Mutations in a minibinder against a Kribbella DUF2218 protein

The target was a DUF2218 domain-containing protein from Kribbella.

Target sequence: MAVVEALVETDRAARYVEQLSRHFGHMPGGMRLLAETPEELVIDLGGATWRIRAEDGGLALRVEADAERLDEVSAHVAERIEQIGRRDGLAVRWQPATD

Starting binder: MKLTKKEKKEIAKQAIQELIDRGYVKKEYFDYIFNNGYYKVLEGKWDVSVLFTLPFMKNKKNPGRPARIWVYYDLDDKVFTIDDDDLFQ

Backbone model:
Amino acid sequence: MAVVEALVETDRAARYVEQLSRHFGHMPGGMRLLAETPEELVIDLGGATWRIRAEDGGLALRVEADAERLDEVSAHVAERIEQIGRRDGLAVRWQPATD
Amino acid sequence: MKLTKKEKKEIAKQAIQELIDRGYVKKEYFDYIFNNGYYKVLEGKWDVSVLFTLPFMKNKKNPGRPARIWVYYDLDDKVFTIDDDDLFQ
């Protein structure tokens, strides 16, 4: 089990949490919201867990997966965040983390 | 503020036009999508999501299902963003 974290700088963090909550709340099977508050989502990615928290200064992202899958899963998460946040210049830089 | 039914339909029309303008669907499908209601408008505090479920297009990740495309409309900036990858599946 391995973990990466990132802080994505933005003043629109709460907007992205709401948008993502709406998106995953309307997904057909497979991916599920495990926990939801106005400030935090926990999403099951099928053998990996993605946490998104709105904080002062931005979106706090955390991805936990088996070490062999972590690079692929975290790359997918970063790509989607940067795609939906392209207009705001969102950029994800992962750093290793330990629990 | 809450959007009226008329405003939701207008946003849906504009979202269909965005799909056409960006090359996701052909222009001749406008009336077909709108009149059959192949969209769902989901209102949020800062934006509106228009979720398209298009039975005439194949889903690349799940070919046995219709294509699903998310269009987001920012209520403050009045701009559309398209997410055609259905986030992770």

All structures and outcomes here were computed, and none was measured.

1. Once D74E, D83E and Q89R were made, the binder was predicted to grip more loosely than the start, which remained the working design. On strand 3, D74 had formed salt bridges with target R12 and R15, but the longer E74 kept only R12. On strand 4, E83 gained a bridge to target R80, apparently too little compensation. Terminal R89 only grazed the target.

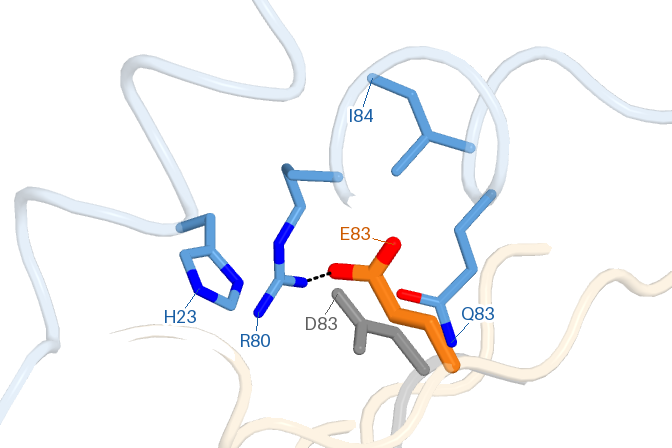
D83E, with the old side chain gray, the new one orange, and target H23, R80, Q83 and I84 blue. Only one of the repeated predictions is pictured each time, with dashes for its possible hydrogen bonds; the description keeps to bonds found in a majority of the models.

2. With L42W and S49D, the target was expected to be held far more weakly. On strand 1, L42 had lain against target R22 and H26, whereas W42 engaged only H26. On strand 2, D49 replaced a hydrogen bond to target R22 with a salt bridge, while binder D47 lost its bond to target Q19. Added bulk or charge may have unsettled this patch.

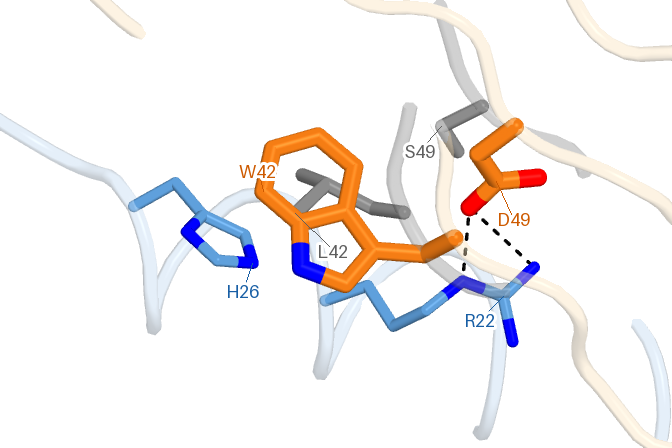
L42W and S49D beside target R22 and H26.

3. Under L42V, D76E and L87N, predicted affinity went down. V42 still touched target R22 and H26, and loop residue E76 still paired with target R15. The visible loss was in the binder's tail, where polar N87 gave up leucine's packing against target R80, although its share of the decline was not isolated.

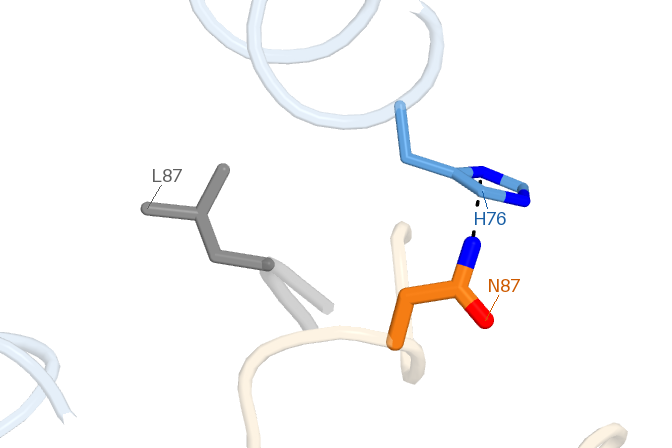
L87N near target H76, with the old binder laid onto the new pose.

4. With E43S, K45F and D47E in place, the modelled binder fell far short of the working design. Originally, E43 on strand 1 had skimmed target R22, the loop backbone at K45 had bonded to target E18, and D47 on strand 2 had engaged target Q19 and R22. The mutant could not be placed reliably, leaving no new contacts to explain the drop.

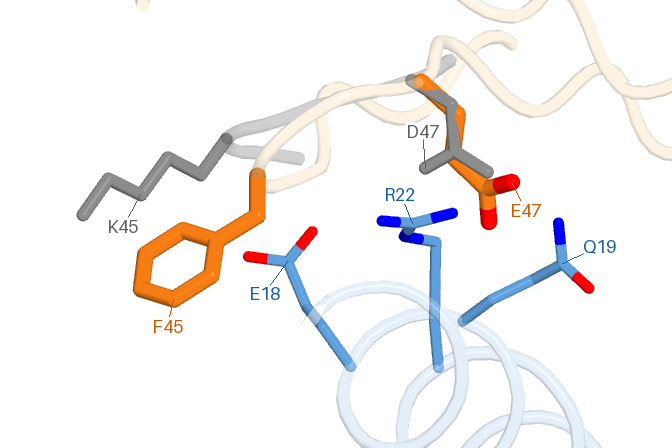
D47E and K45F laid onto the earlier pose, with target E18, Q19 and R22.

5. After D47S, D76S and D85S, the computed grip was much looser. The aspartates had formed salt bridges with target R22, R15 and R80, respectively. S47 hydrogen-bonded to target E18, loop residue S76 lost steady contact, and tail residue S85 hydrogen-bonded to target R80. Neutral hydroxyls seemed poor substitutes for carboxylates on this arginine-rich surface, even with the like charge beside target E18 removed.

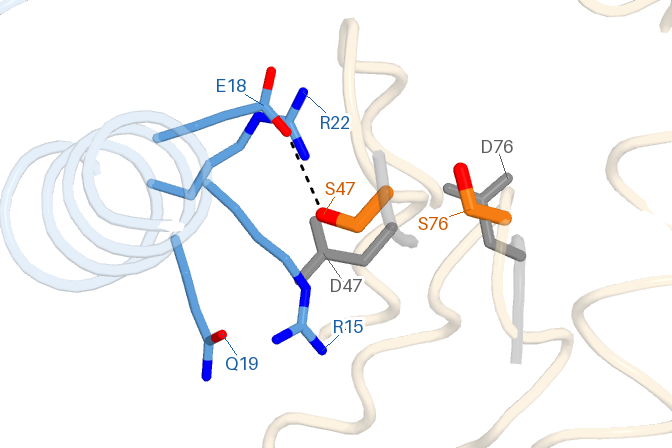
D47S and D76S with target R15, E18, Q19 and R22.

6. With K61R and V79A, the target was predicted to be held more tightly, and this mutant became the working design. Loop position 61 made no lasting contact before or after. On strand 4, the smaller A79 rested against target R87 as valine had, and binder D77 now sat near the like-charged target D88. These contacts did not explain the gain.

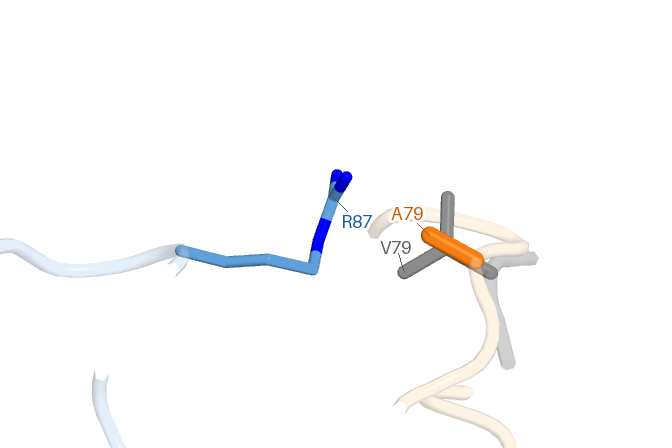
V79A beside target R87.

7. Under W70Q, D77W and D86V, computed affinity fell sharply. On strand 3, Q70 still touched target H23 but lost tryptophan's hydrogen bond to it and its packing against target H26. Binder Y72 also lost its bond to target H23. Loop residue W77 lay against target R12, R87 and D88 but could not keep the R12 salt bridge. These losses probably mattered more than the marginal tail position 86.

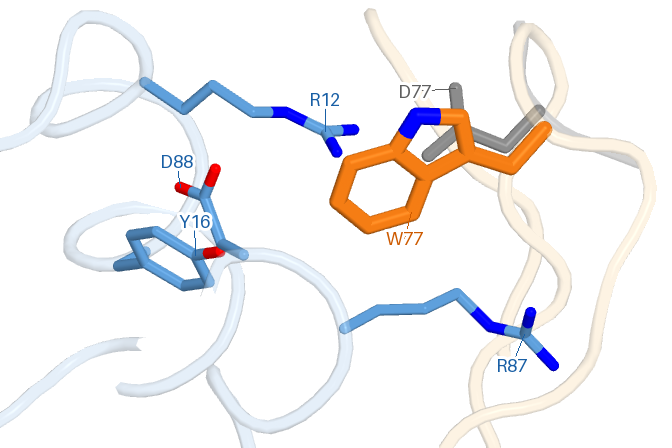
D77W among target R12, Y16, R87 and D88.

8. With K13R, R22E and R68I in place, the binder was predicted to outbind the working design, and all three were carried forward. Binder positions 13 and 22, on helix 1, had no steady target contact. On strand 3, I68 kept the packing against target P28 but lost a hydrogen bond to the target H26 backbone. Less positive charge may have suited the arginine-rich site, but no mutation was tested alone.

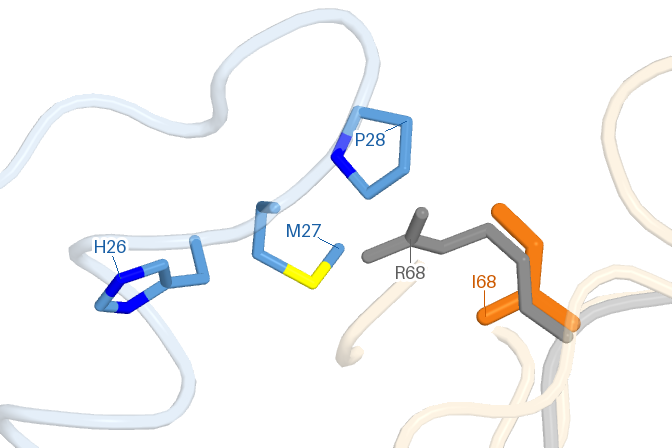
R68I beside target H26, M27 and P28.

9. Once W46E and D85S were made, the modelled binder gripped far more loosely. Loop residue W46 had covered target A14, R15 and E18, whereas E46 packed only against R15. S85 exchanged the bridge to target R80 for a hydrogen bond to target Q83. Binder D86 took over that bridge, but those to target R15 and R87 from binder D76 and D77 broke, suggesting wider disruption.

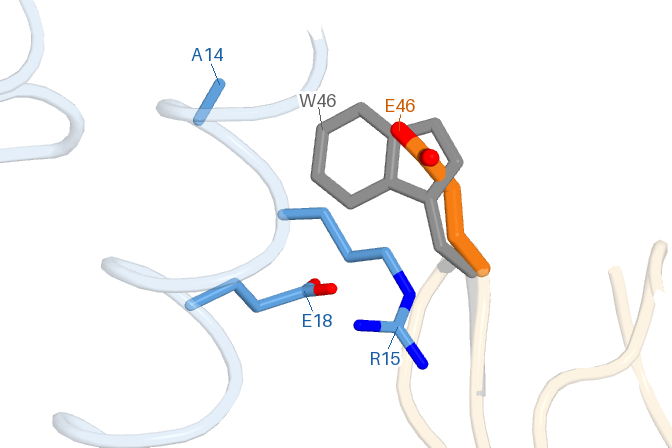
W46E with target A14, R15 and E18.

10. With W46E, W70F and L87F, the predicted hold on the target was much weaker. E46 hardly reached the target. F70, lacking the indole NH, lost the hydrogen bond to target H23, along with packing against target H26. F87 kept only target H76 from leucine's contacts with H76, V77 and R80. Losing both broad tryptophan rings was a plausible cause.

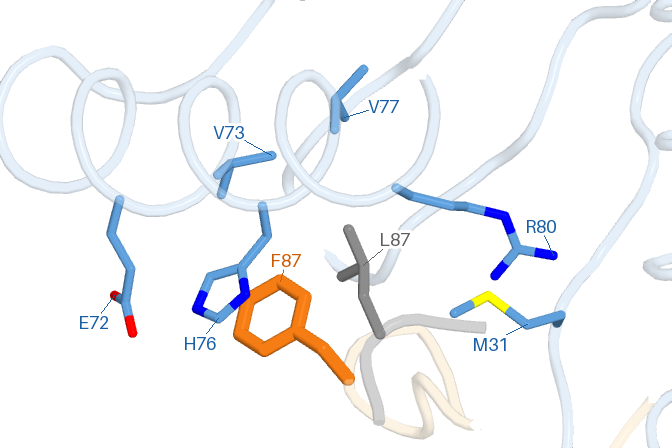
L87F with target M31, E72, V73, H76, V77 and R80.

11. Under K40R and R61I, predicted affinity held about steady, and neither was kept. On strand 1, R40 brushed target H26 as lysine had, while I61 lost a glancing contact with target M31. Both positions appeared peripheral.

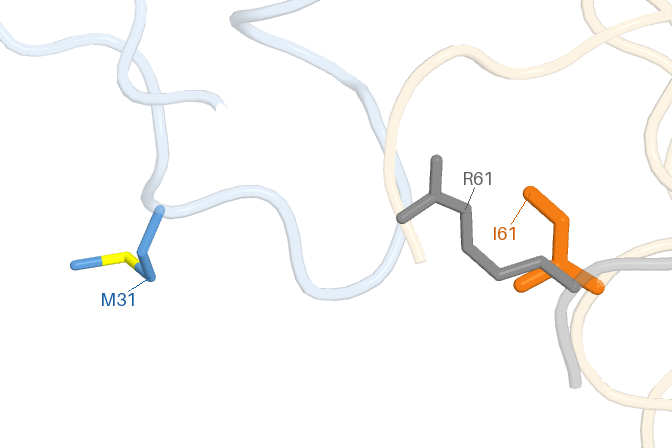
R61I and target M31.

12. With L42H, D47Y and Y72S in place, the binder was computed to underperform the working design by a wide margin. Target R22 lost its packing with binder position 42, its salt bridge to 47 and its hydrogen bond to 49. Y47 lay against target R15 and Q19 instead. On strand 3, S72 hydrogen-bonded to target Q19 and H23 but lacked tyrosine's packing. The new contacts seemingly could not replace the old network.

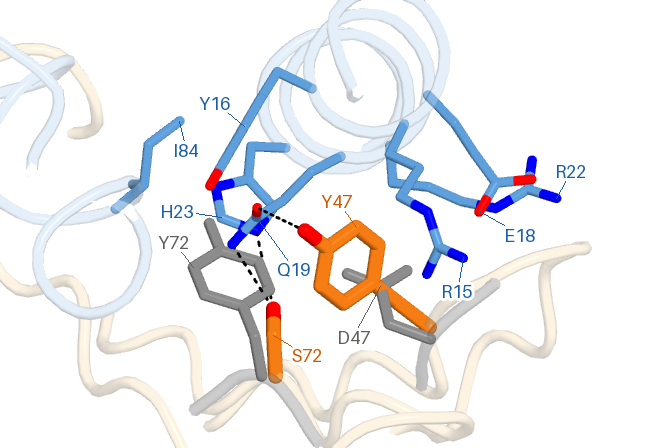
D47Y and Y72S with target R15, Y16, E18, Q19, R22, H23 and I84.

13. After I68K, D84L and F88S, the binder was expected to grip about as tightly as the working design, which was retained. K68 left target P28, and tail residue S88 lost phenylalanine's contacts with target L20, H23, F24, W50 and R80. Loop residue L84 gained packing and a backbone hydrogen bond with target Q83. Either this compensated, or F88 mattered less than its contacts suggested.

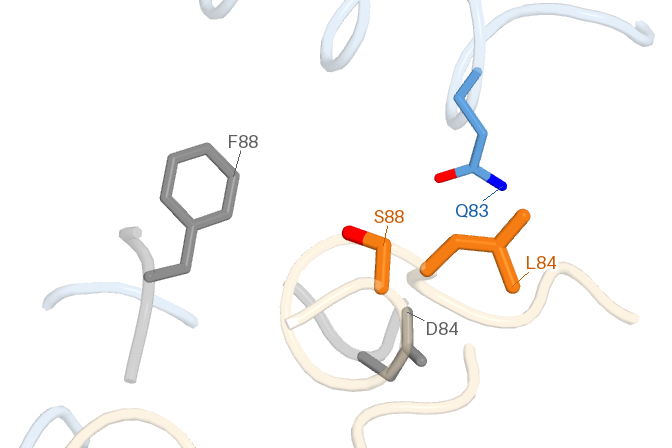
F88S and D84L with target Q83, the old binder laid onto the new pose.

14. With L87V and Q89H, the target was modelled as held about equally tightly, and the working design stayed. The shorter V87 gave up packing against target H76, V77 and R80, and both new residues merely grazed H76. This part of the tail appeared tolerant.

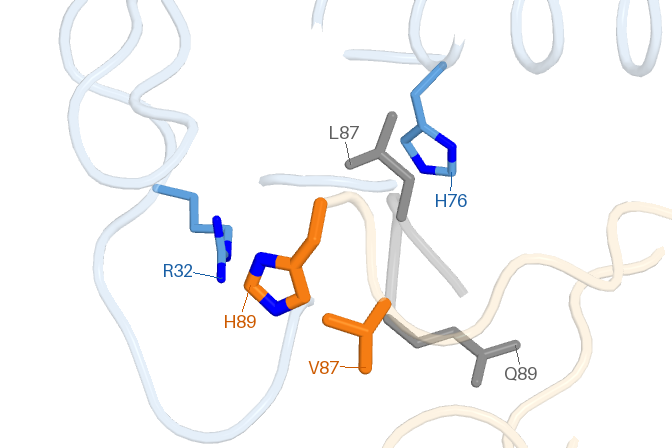
L87V and Q89H with target R32 and H76, the old binder laid onto the new pose.

15. Under R61K and A79S, predicted affinity declined. K61 lost a faint contact with target M31. S79 gained a hydrogen bond to target R87, but binder T81 lost its own, and binder D77 lost its bridge to target R12. The hydroxyl may have rearranged this polar network, though the reversion at 61 could also have contributed.

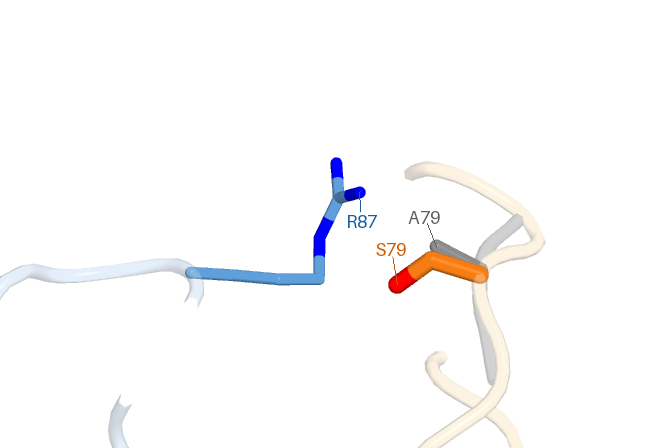
A79S beside target R87.

16. With G44Y, W46D and I82Y in place, the binder was predicted to trail the working design badly. Loop residue G44 had scarcely met the target, W46 had covered target A14, R15 and E18, and I82 on strand 4 had made a backbone hydrogen bond to target Q83. No dependable pose emerged, so the cause stayed uncertain, though the drop echoed the other W46 replacements.

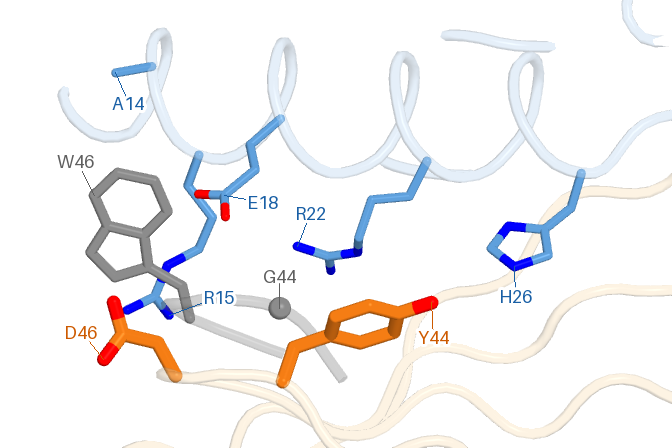
W46D and G44Y with target A14, R15, E18, R22 and H26.

17. Once Y72T and D76W were made, the computed grip loosened. T72 barely reached target Q19 and H23, and W76 forfeited the bridge to target R15. Target H23 also lost its hydrogen bond to binder W70 while gaining one to binder S49. Lost reach and lost charge were both plausible causes.

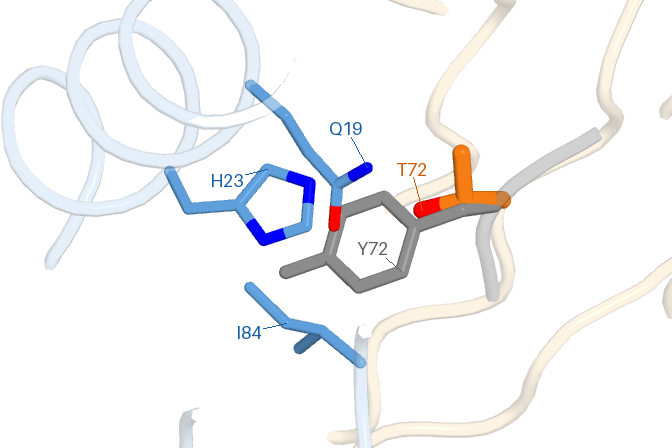
Y72T with target Q19, H23 and I84.

18. With S49A and R61M, the target was expected to be held more weakly. A49 still touched target R22 but had no hydroxyl to bond with it, and new backbone bonds to that arginine from binder L42 and D47 apparently did not compensate. M61 made no steady contact. Since isoleucine had been tolerated at 61, S49A was the likelier cause.

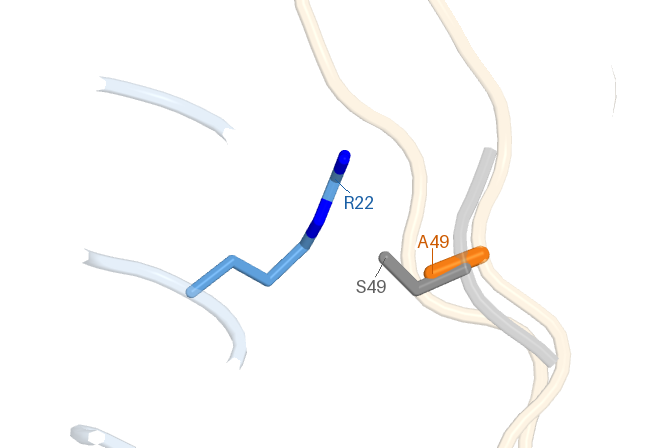
S49A beside target R22.

The best design was mutant 8, carrying K13R, R22E, K61R, R68I and V79A. It was predicted to bind far better than the start, with a confidently modelled interface.

Final binder: MKLTKKEKKEIARQAIQELIDEGYVKKEYFDYIFNNGYYKVLEGKWDVSVLFTLPFMKNKRNPGRPAIIWVYYDLDDKAFTIDDDDLFQ

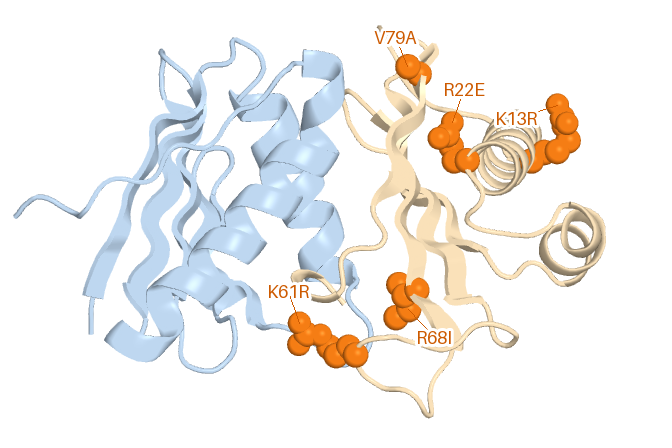
The final complex, with the target pale blue, the binder pale orange and side chains that differ from the start as orange spheres.

Because mutations came in groups, the preferences at single positions were inferences. The predictions favored aspartates facing the target's arginines: binder D47 at R22, D74, D76 and D77 around R12, R15 and R87, and D85 at R80. They also favored large aromatics, with binder W46 over target A14, R15 and E18, and binder W70 and Y72 both able to hydrogen-bond to target H23. Leucine at binder position 42 and a small hydroxyl at 49 suited target R22. Alanine at binder position 79, isoleucine at 68 and less positive charge accompanied the gains, while tail positions 87 to 89 tolerated some substitutions. The predictions disfavored neutralizing the interface aspartates, shrinking those aromatics or crowding target R22 with bulkier side chains, even when new contacts appeared in exchange.